Fitting a minibinder to a soybean hydrolase-like protein

How can one small protein satisfy a strand's backbone hydrogen bonds, cover a greasy helix face and suit the polar loops nearby? That is the problem posed by this site on the KANL3/Tex30 alpha/beta hydrolase-like domain-containing protein from Glycine subgen. Soja.

Target: MVACMKDINVSAVVCLGYPLKGINGAVRDETLLQLTVPTKFVQGSKDALCPLEKLEATRKKMKVPNELHVIDGGDHSFKIGKKHLQANNSTQDEAEDVAVQAIAAFFFRSLEG

Starting binder, 73 residues: MSEKKYIEIRVEGEEGEDDEEFLRRLEFAMRIIRRVMRVAGERRIIVNFEGDSEKQREYAKEFEEEVEELKRR

The predicted pose of the binder on its target:
């Protein structure tokens, strides 16, 4: 964490592929529950390290406003299978760009005050 | 005078995670950062890139340095 900048105030957090469920199976939600600012998650729907059902349970326990963008068909690195892309008439780049736009909107809303 | 407000972007590695998956998430973070800086000139971004393996930590350090360079432009 950058501690050398004077007057730093973190107003919001974006978590990219949070590894909620480690390889040992334990749910790693303690850090998320301690967050004190609005939070946005970006997760692939097929991310084995973050099953969306478990993330939803954690999101309900969080005491801060939070939102989730799901990359449909995406794994932990947000990669989407070729058949899934074809079935939805989409590309990897298009799916990622939609997510990037959603995150940018969150940035500007959070910085407005 | 109010404090400057920053948005923190987090990418955390996990035990057993493939180093390439972590790298791809870092690359995705850079797409966000470049988009925000390019579109609105917004530089109120900090990053929290925490690798679990040594290779992941090397990647994280490289991208943290790139973010700082982008802020100087």
């Amino acid at each position: 964490m950058v501690a050398c900048m004077k007057d730093i105030n973190v107003s919001a957090v974006v978590c990219l592929g949070y590894p909620l469920k480690g390889i040992n199976g334990a749910v790693r939600d303690e850090t998320l529950l301690q967050l004190t600012v609005p939070t946005k998650f970006v997760q692939g729907s097929k991310d084995a390290l973050c099953p969306l059902e478990k993330l939803e349970a954690t999101r309900k326990k969080m005491k801060v406003p939070n939102e989730l963008h799901v990359i449909d068909g995406g794994d932990h690195s947000f990669k989407i299978g070729k058949k899934h892309l074809q079935a939805n008439n989409s590309t990897q780049d298009e799916a990622e760009d939609v997510a990037v736009q959603a995150i940018a909107a969150f940035f500007f809303r959070s910085l407005e005050g | 005078m109010s404090e400057k407000k920053y948005i923190e972007i987090r990418v955390e590695g996990e035990e057993g995670e493939d180093d390439e998956e972590f790298l791809r998430r870092l690359e995705f973070a850079m797409r966000i950062i470049r988009r925000v800086m390019r579109v609105a000139g917004e530089r109120r971004i900090i990053v929290n890139f925490e690798g679990d393996s040594e290779k992941q930590r090397e990647y994280a350090k490289e991208f943290e340095e790139e973010v700082e360079e982008l802020k100087r432009r």

All structures here are modelled, and every verdict on binding is computed rather than measured. The binder's first strand pairs with a target strand, and its first helix lies against a target helix. Each mutant is made from the working design, the best so far.

Q: Binder Tyr6, Glu8 and Glu15 touch target Ile8, Val10 and Ile23 respectively, and binder Glu17 hydrogen-bonds to target His76. Does Y6F+E8K+E15M+E17M make the binder less sticky?

A: Yes, it is predicted to be less sticky. The strands stay paired, but Phe6 leaves target Ile8 and Met17 only grazes target His76. Either loss may contribute.

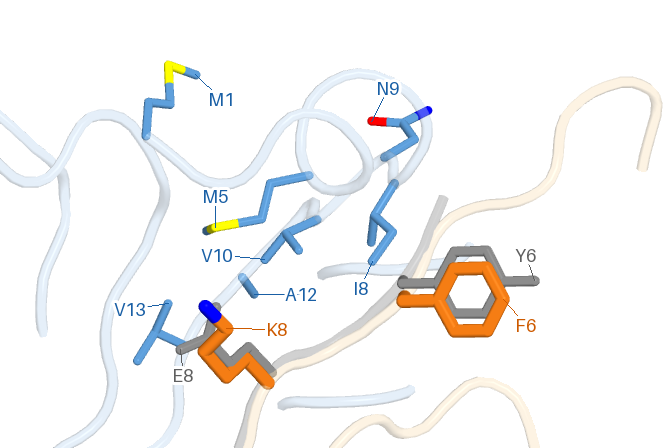
Y6F and E8K near target Ile8 and Val10, with old side chains gray, new ones orange and target residues blue. Only one of the repeated predictions is pictured each time, with dashes for its possible hydrogen bonds; the description keeps to bonds found in a majority of the models.

Q: Binder Arg24 touches target Ser77, Arg44 touches target Leu111, and Ile46 grazes target Ile8 and Val10. Would you expect R24T+R44K+I46Y to help engagement?

A: No, it should hinder engagement in the model. The new residues keep similar contacts, but binder Phe28 loses target Ala99 and Val100, suggesting looser helix packing.

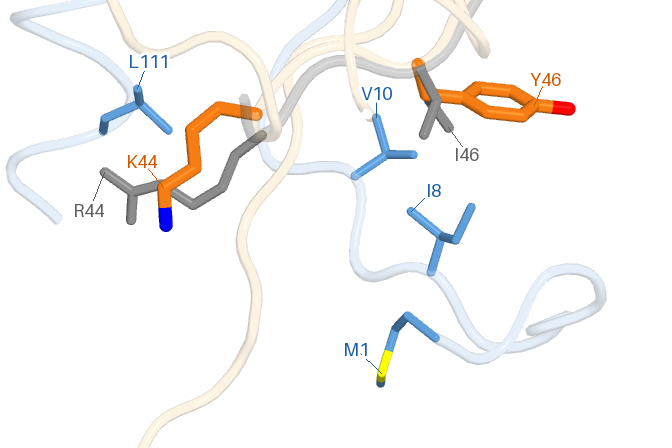
I46Y and R44K with target Ile8, Val10 and Leu111.

Q: Binder Lys4 pairs with target Asn9 through its backbone, strand residue Ile7 meets target Ala12, Phe107 and Leu111, and Ile46 is peripheral. Should K4N+I7V+I46L improve the binder?

A: Yes, improvement is expected, and this becomes the working design. Asn4 adds packing and a hydrogen bond to the backbone of target Asp7, a plausible source of the gain. Val7 and Leu46 keep the same partners.

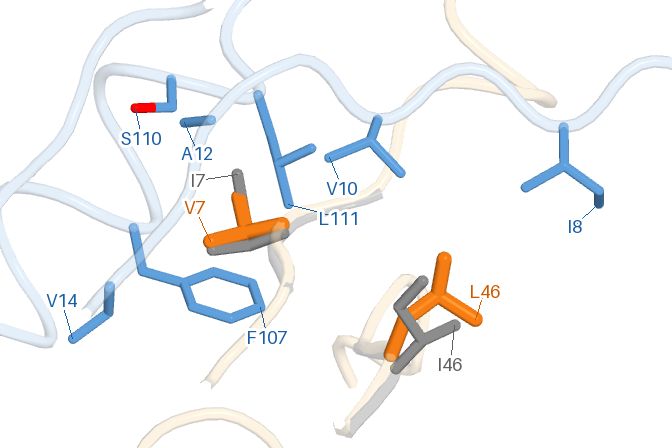
I7V and I46L with target Ile8, Ala12, Phe107 and Leu111.

Q: Binder Lys5 contacts target Ser11 and Glu112, Val7 reaches target Leu111, and Arg31 forms a salt bridge with target Glu96. Does K5D+V7L+R31E reduce stickiness?

A: Yes, predicted stickiness falls. Asp5 hydrogen-bonds to target Asn9 and Ser11, but Leu7 loses target Leu111. Glu31 forfeits the salt bridge and may be repelled by the acidic target helix.

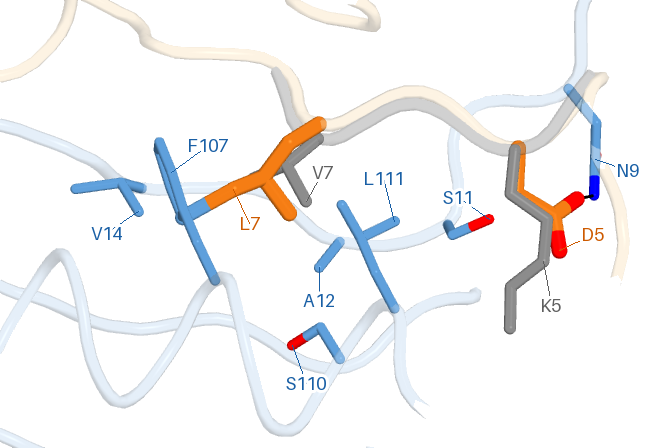
V7L and K5D with target Asn9, Ser11 and Phe107.

Q: Binder Phe28 nestles among target Leu16, Phe78, Glu96, Ala99, Val100 and Ile103. Binder Glu17, Arg31 and Glu42 touch target His76, Glu96 and Phe108 respectively. Would E17L+F28A+R31M+E42L help engagement?

A: No, poorer engagement is predicted. Ala28 touches only target Ser77, Leu17 and Met31 have no lasting partners, and Leu42 moves to target Phe107. Removing the ring probably leaves a hydrophobic pocket underfilled.

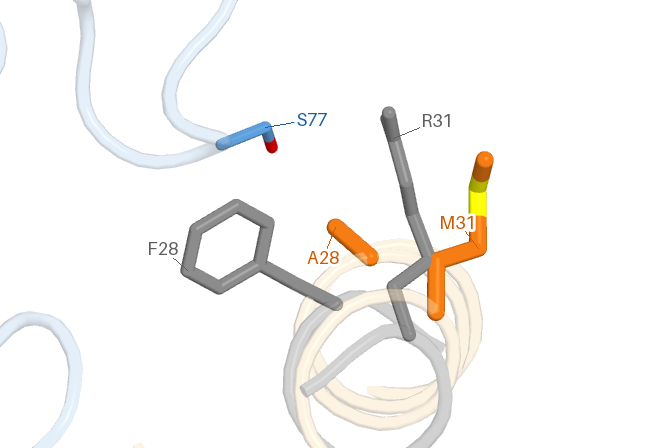
F28A and R31M near target Ser77, with the old binder overlaid on the new pose.

Q: Binder Val36, on the helix, meets target Ala104, Phe107 and Phe108. Binder Asn4, Glu8 and Glu21 contact target Asp7, the paired strand and Ser77 respectively. Should N4V+E8D+E21L+V36F bring improvement?

A: No, expect a decline. Phe36 trades target Phe108 for Ile103, Val4 loses its hydrogen bonds, Asp8 stays paired and Leu21 skims target Ser77. The new ring may be too bulky between the helices.

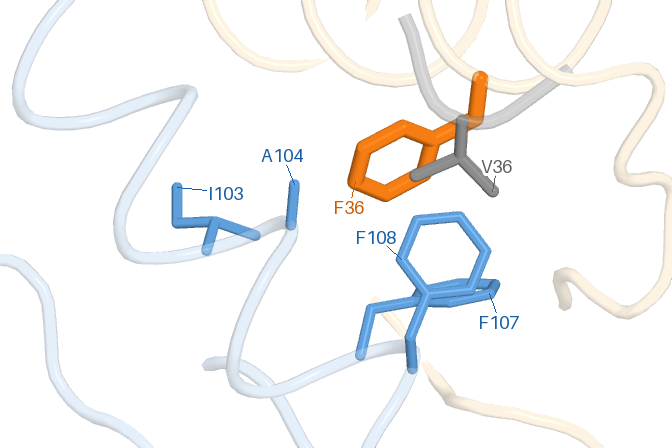
V36F with target Ile103, Ala104, Phe107 and Phe108.

Q: Binder Val7 lies against target Ala12, Phe107 and Leu111, Glu12 against target Pro19, and Glu17 against target His76. Is the V7F+E12M+E17D mutant less sticky?

A: Yes, it is modelled as less sticky. Phe7 keeps those partners, Met12 adds target Tyr18 and Asp17 adds target Leu49. However, binder Arg25 loses its hydrogen bonds to the backbone of target Leu16 and Gly17, which may outweigh the added packing.

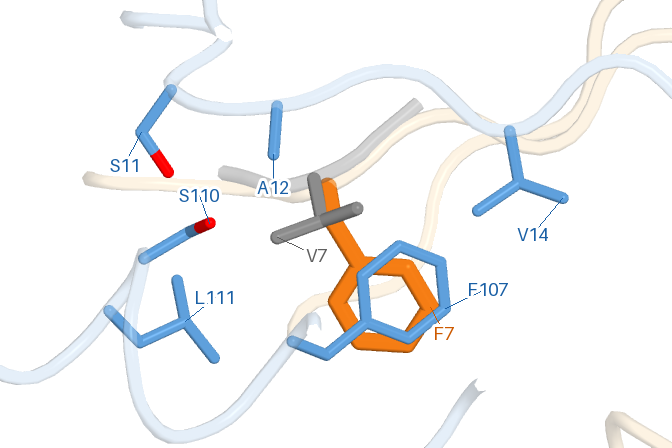
V7F with target Ala12, Phe107 and Leu111.

Q: Binder Glu8 pairs with the target strand, Ile9 touches target Leu16, Phe28 fills its pocket and Arg44 touches target Leu111. Would you expect E8M+I9L+F28Y+R44E to help?

A: No, it is expected to hinder engagement. Met8, Leu9 and Glu44 find new packing, but Tyr28 leaves the pocket for target Ser77, Lys79 and Gln92. Its hydroxyl probably suits those polar surroundings better than burial.

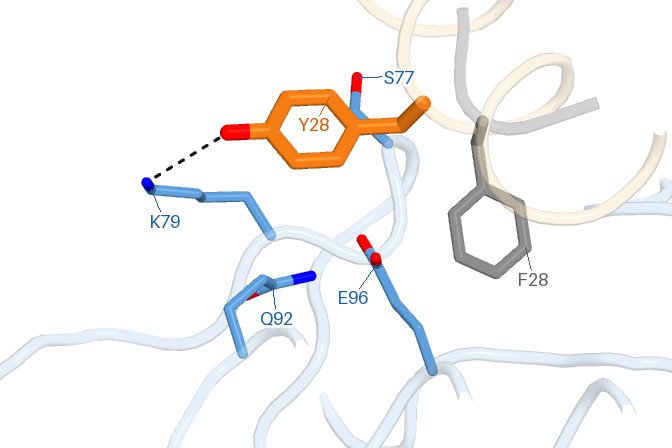
F28Y near target Ser77, Lys79 and Gln92, with the old binder overlaid on the new pose.

Q: Binder Asn4 touches target Asp7, Val7 and Glu42 both reach target Leu111, and Glu21 meets target Ser77 near Asp75. If we introduce N4E+V7L+E21S+E42V, should the binder improve?

A: No, a decline is predicted. Glu4 loses target Asp7, Leu7 and Val42 both miss target Leu111, and Ser21 makes only glancing contact. Thinner coverage of the target helix may be responsible.

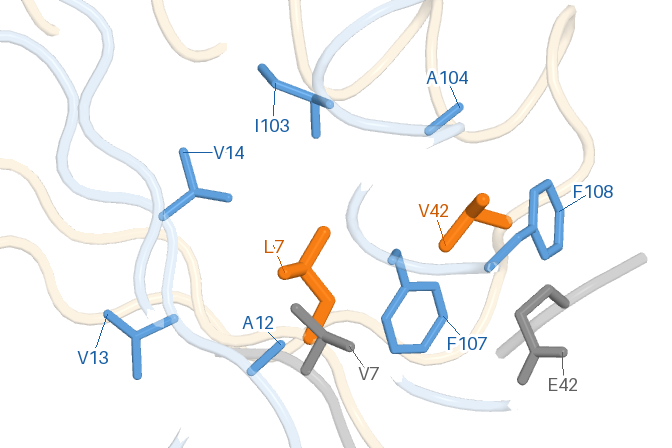
V7L and E42V with target Ala12, Phe107 and Phe108.

Q: Binder Met1 has no stable partner, while loop residue Glu14 contacts the target's Pro19 loop and forms a salt bridge with its Arg28. Binder Glu21 sits near target Asp75, and Ala40 touches target Phe108. Does M1D+E14S+E21S+A40S reduce stickiness?

A: No, it is predicted to be stickier, and becomes the working design. Asp1 stays free, Ser14 keeps only target Pro19 and Ser40 keeps target Phe108. Ser21 may relieve repulsion from target Asp75, but E21S also appears in the previous, poorer mutant, so the contacts do not clearly explain the gain.

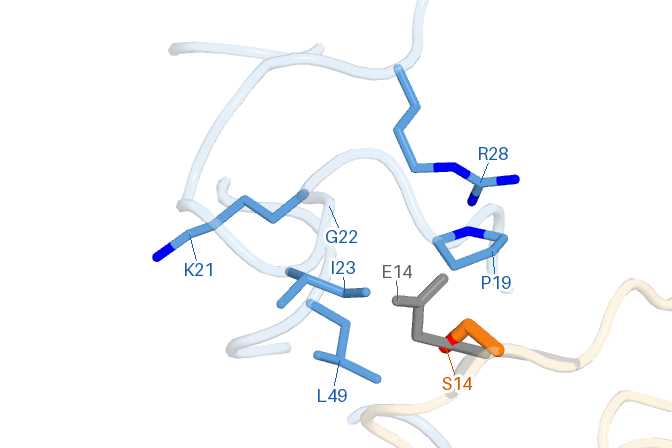
E14S with target Pro19, Ile23 and Arg28.

Q: Binder Glu8 pairs with target Ala12 and Val14, Glu17 touches target His76, and Ser21 brushes target His76 and Ser77. Would E8V+E17Q+S21A help engagement?

A: No, predicted engagement suffers. Val8 adds target Val10, Gln17 keeps its partner and Ala21 settles against target Ser77. Binder Arg24 loses its hydrogen bond to that serine and binder Arg25 its packing there, possibly the greater cost.

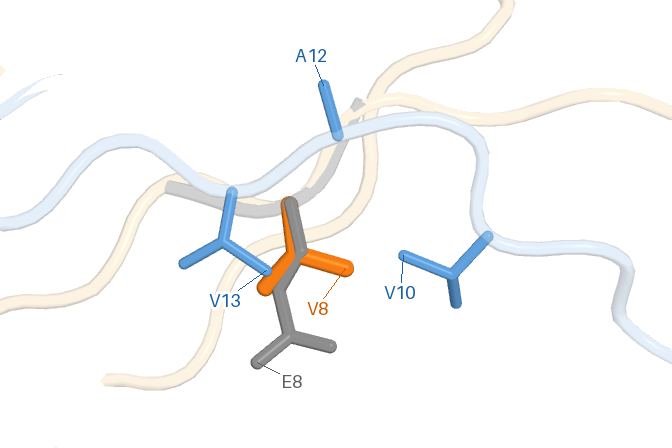
E8V with target Val10, Ala12 and Val13.

Q: Binder Ile9 and Arg10 touch target Leu16 and Val13 respectively. Binder Ile32 meets target Leu16, Val100 and Ile103, while Leu46 skims target Ile8 and Val10. Should I9V+R10Y+I32N+L46N improve the binder?

A: No, expect a large decline. Val9 and Tyr10 gain packing, but Asn32 loses target Leu16 and Asn46 disengages. A polar amide among greasy side chains is probably costly, and the binder's own fold may suffer too.

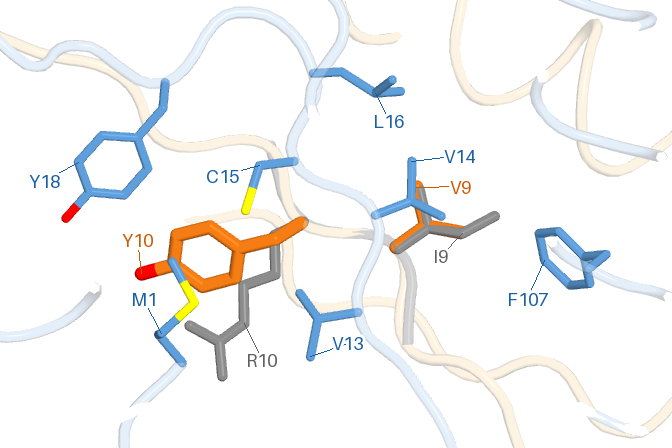
R10Y and I9V with target Cys15, Leu16, Tyr18 and Phe107.

Q: Binder Glu8 pairs with the target strand and Arg35 touches target Val100. Salt bridges join binder Glu12 to target Arg28, and binder Arg31 to target Asp93, Glu96 and Asp97. Is E8Q+E12M+R31H+R35Y less sticky?

A: No, it is predicted to be about equally sticky, and the working design stays. Gln8, Met12 and His31 gain target Val10, Tyr18 and Val100 respectively, and Tyr35 adds target Gln101 and Ala104. This packing may offset the lost salt bridges.

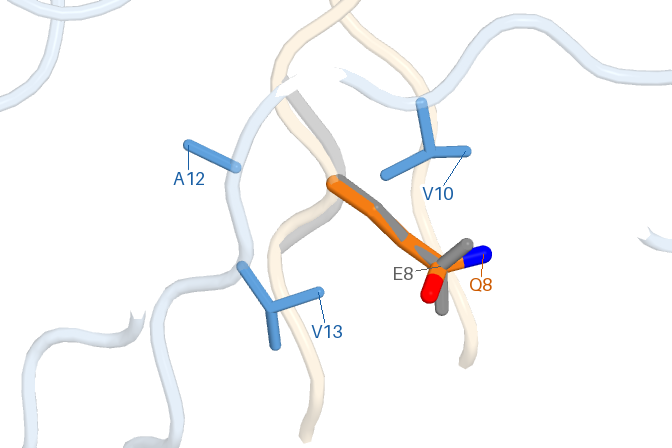
E8Q with target Val10, Ala12 and Val13.

Q: Binder Glu8 contacts the target only through backbone, Glu17 touches target His76, and Arg24 hydrogen-bonds to target Ser77. Would you expect E8L+E17N+R24Y to help?

A: No, the model suggests it hinders engagement. Leu8 adds target Val13 and Tyr24 reaches target Lys79 and Glu96. Asn17 loses target His76 and binder Arg25 loses target Ser77, so the fit along that loop may be poorer.

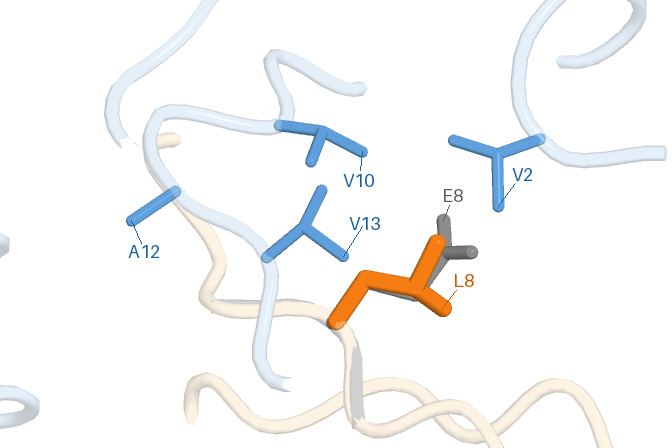
E8L with target Val10, Ala12 and Val13.

Q: Binder Arg10 touches target Val13 and Arg44 target Leu111. Binder Arg25 lies along target His76, Ser77 and Phe78, beside binder Phe28 in its pocket. Should R10S+R25Q+F28R+R44Y bring improvement?

A: No, a decline is expected. Ser10 stays paired, Tyr44 makes little contact, and Gln25 keeps its hydrogen bonds but packs less. Arg28 bridges to target Glu96 yet abandons the hydrophobic partners and approaches positive target Lys79, probably a poor exchange.

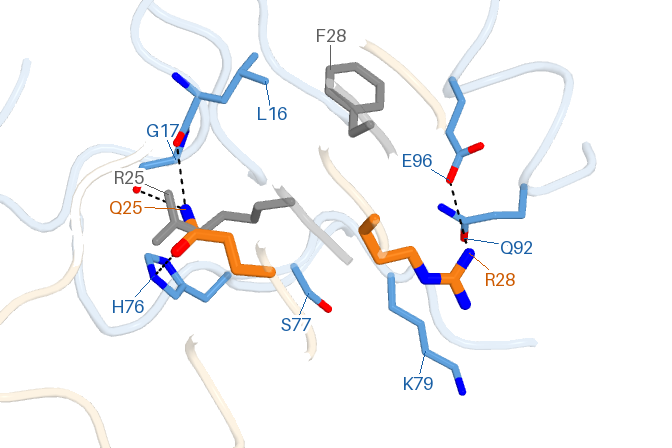
R25Q and F28R with target His76, Ser77, Lys79 and Glu96.

Q: Binder Arg10 pairs with the backbone of target Val14 and Leu16. Binder Glu12, Arg35 and Ile45 touch target Pro19, Val100 and Phe107 respectively. Does R10P+E12L+R35K+I45R make the binder less sticky?

A: Yes, it is predicted to be far less sticky. Leu12, Lys35 and Arg45 keep those partners, but Pro10 loses the backbone pairing. Proline has no amide hydrogen and likely disrupts the strand, while Arg45 brings charge to a greasy patch.

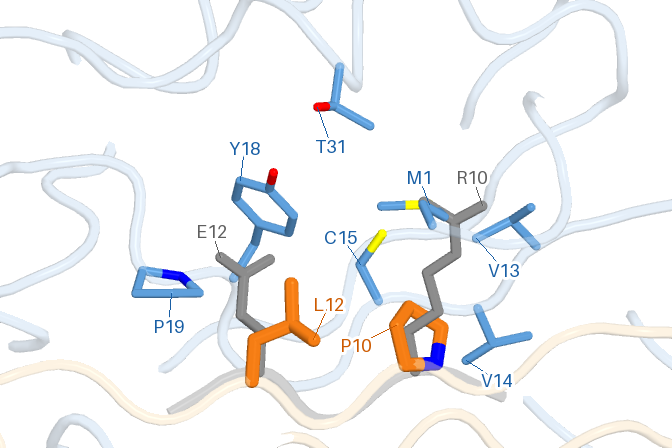
R10P and E12L with target Val13, Val14, Tyr18 and Pro19.

The best design overall carries K4N+I7V+I46L and M1D+E14S+E21S+A40S. It is predicted to bind better than the starting binder, with a confidently modelled interface.

Final binder: DSENKYVEIRVEGSEGEDDESFLRRLEFAMRIIRRVMRVSGERRILVNFEGDSEKQREYAKEFEEEVEELKRR

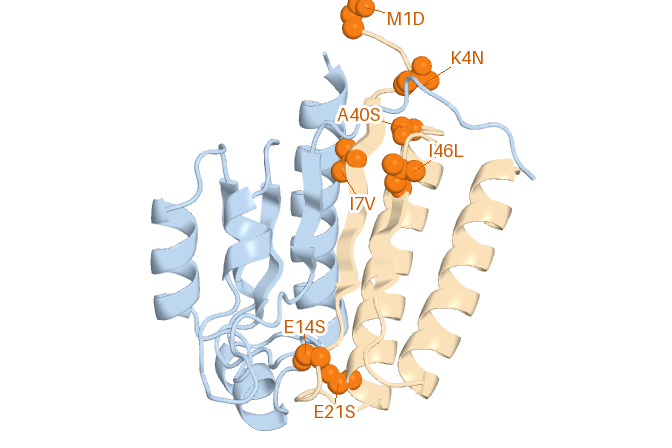
The final complex, with the target pale blue, the binder pale orange and side chains that differ from the start as orange spheres.

Because every mutant combines mutations, lessons about single positions are inferences. The predictions favor an unbroken binder strand whose positions 6, 8 and 10 pair with the target backbone from Asn9 to Leu16, with a compact valine at 7 and an asparagine just ahead at 4. On the binder helix, they favor hydrophobic Phe28, Ile32 and Val36 against target Leu16 and the face running from Val100 to Phe108. Binder Arg24 and Arg25 supply hydrogen bonds around target His76 and Ser77, with binder Glu17 alongside.

The rim looks more forgiving: serines fit at binder positions 14, 21 and 40, and some salt bridges can give way to packing. The predictions argue against proline in the paired strand, larger side chains at 7 or 36, any of the tested replacements for Phe28, and polar or charged residues at 32 or 45.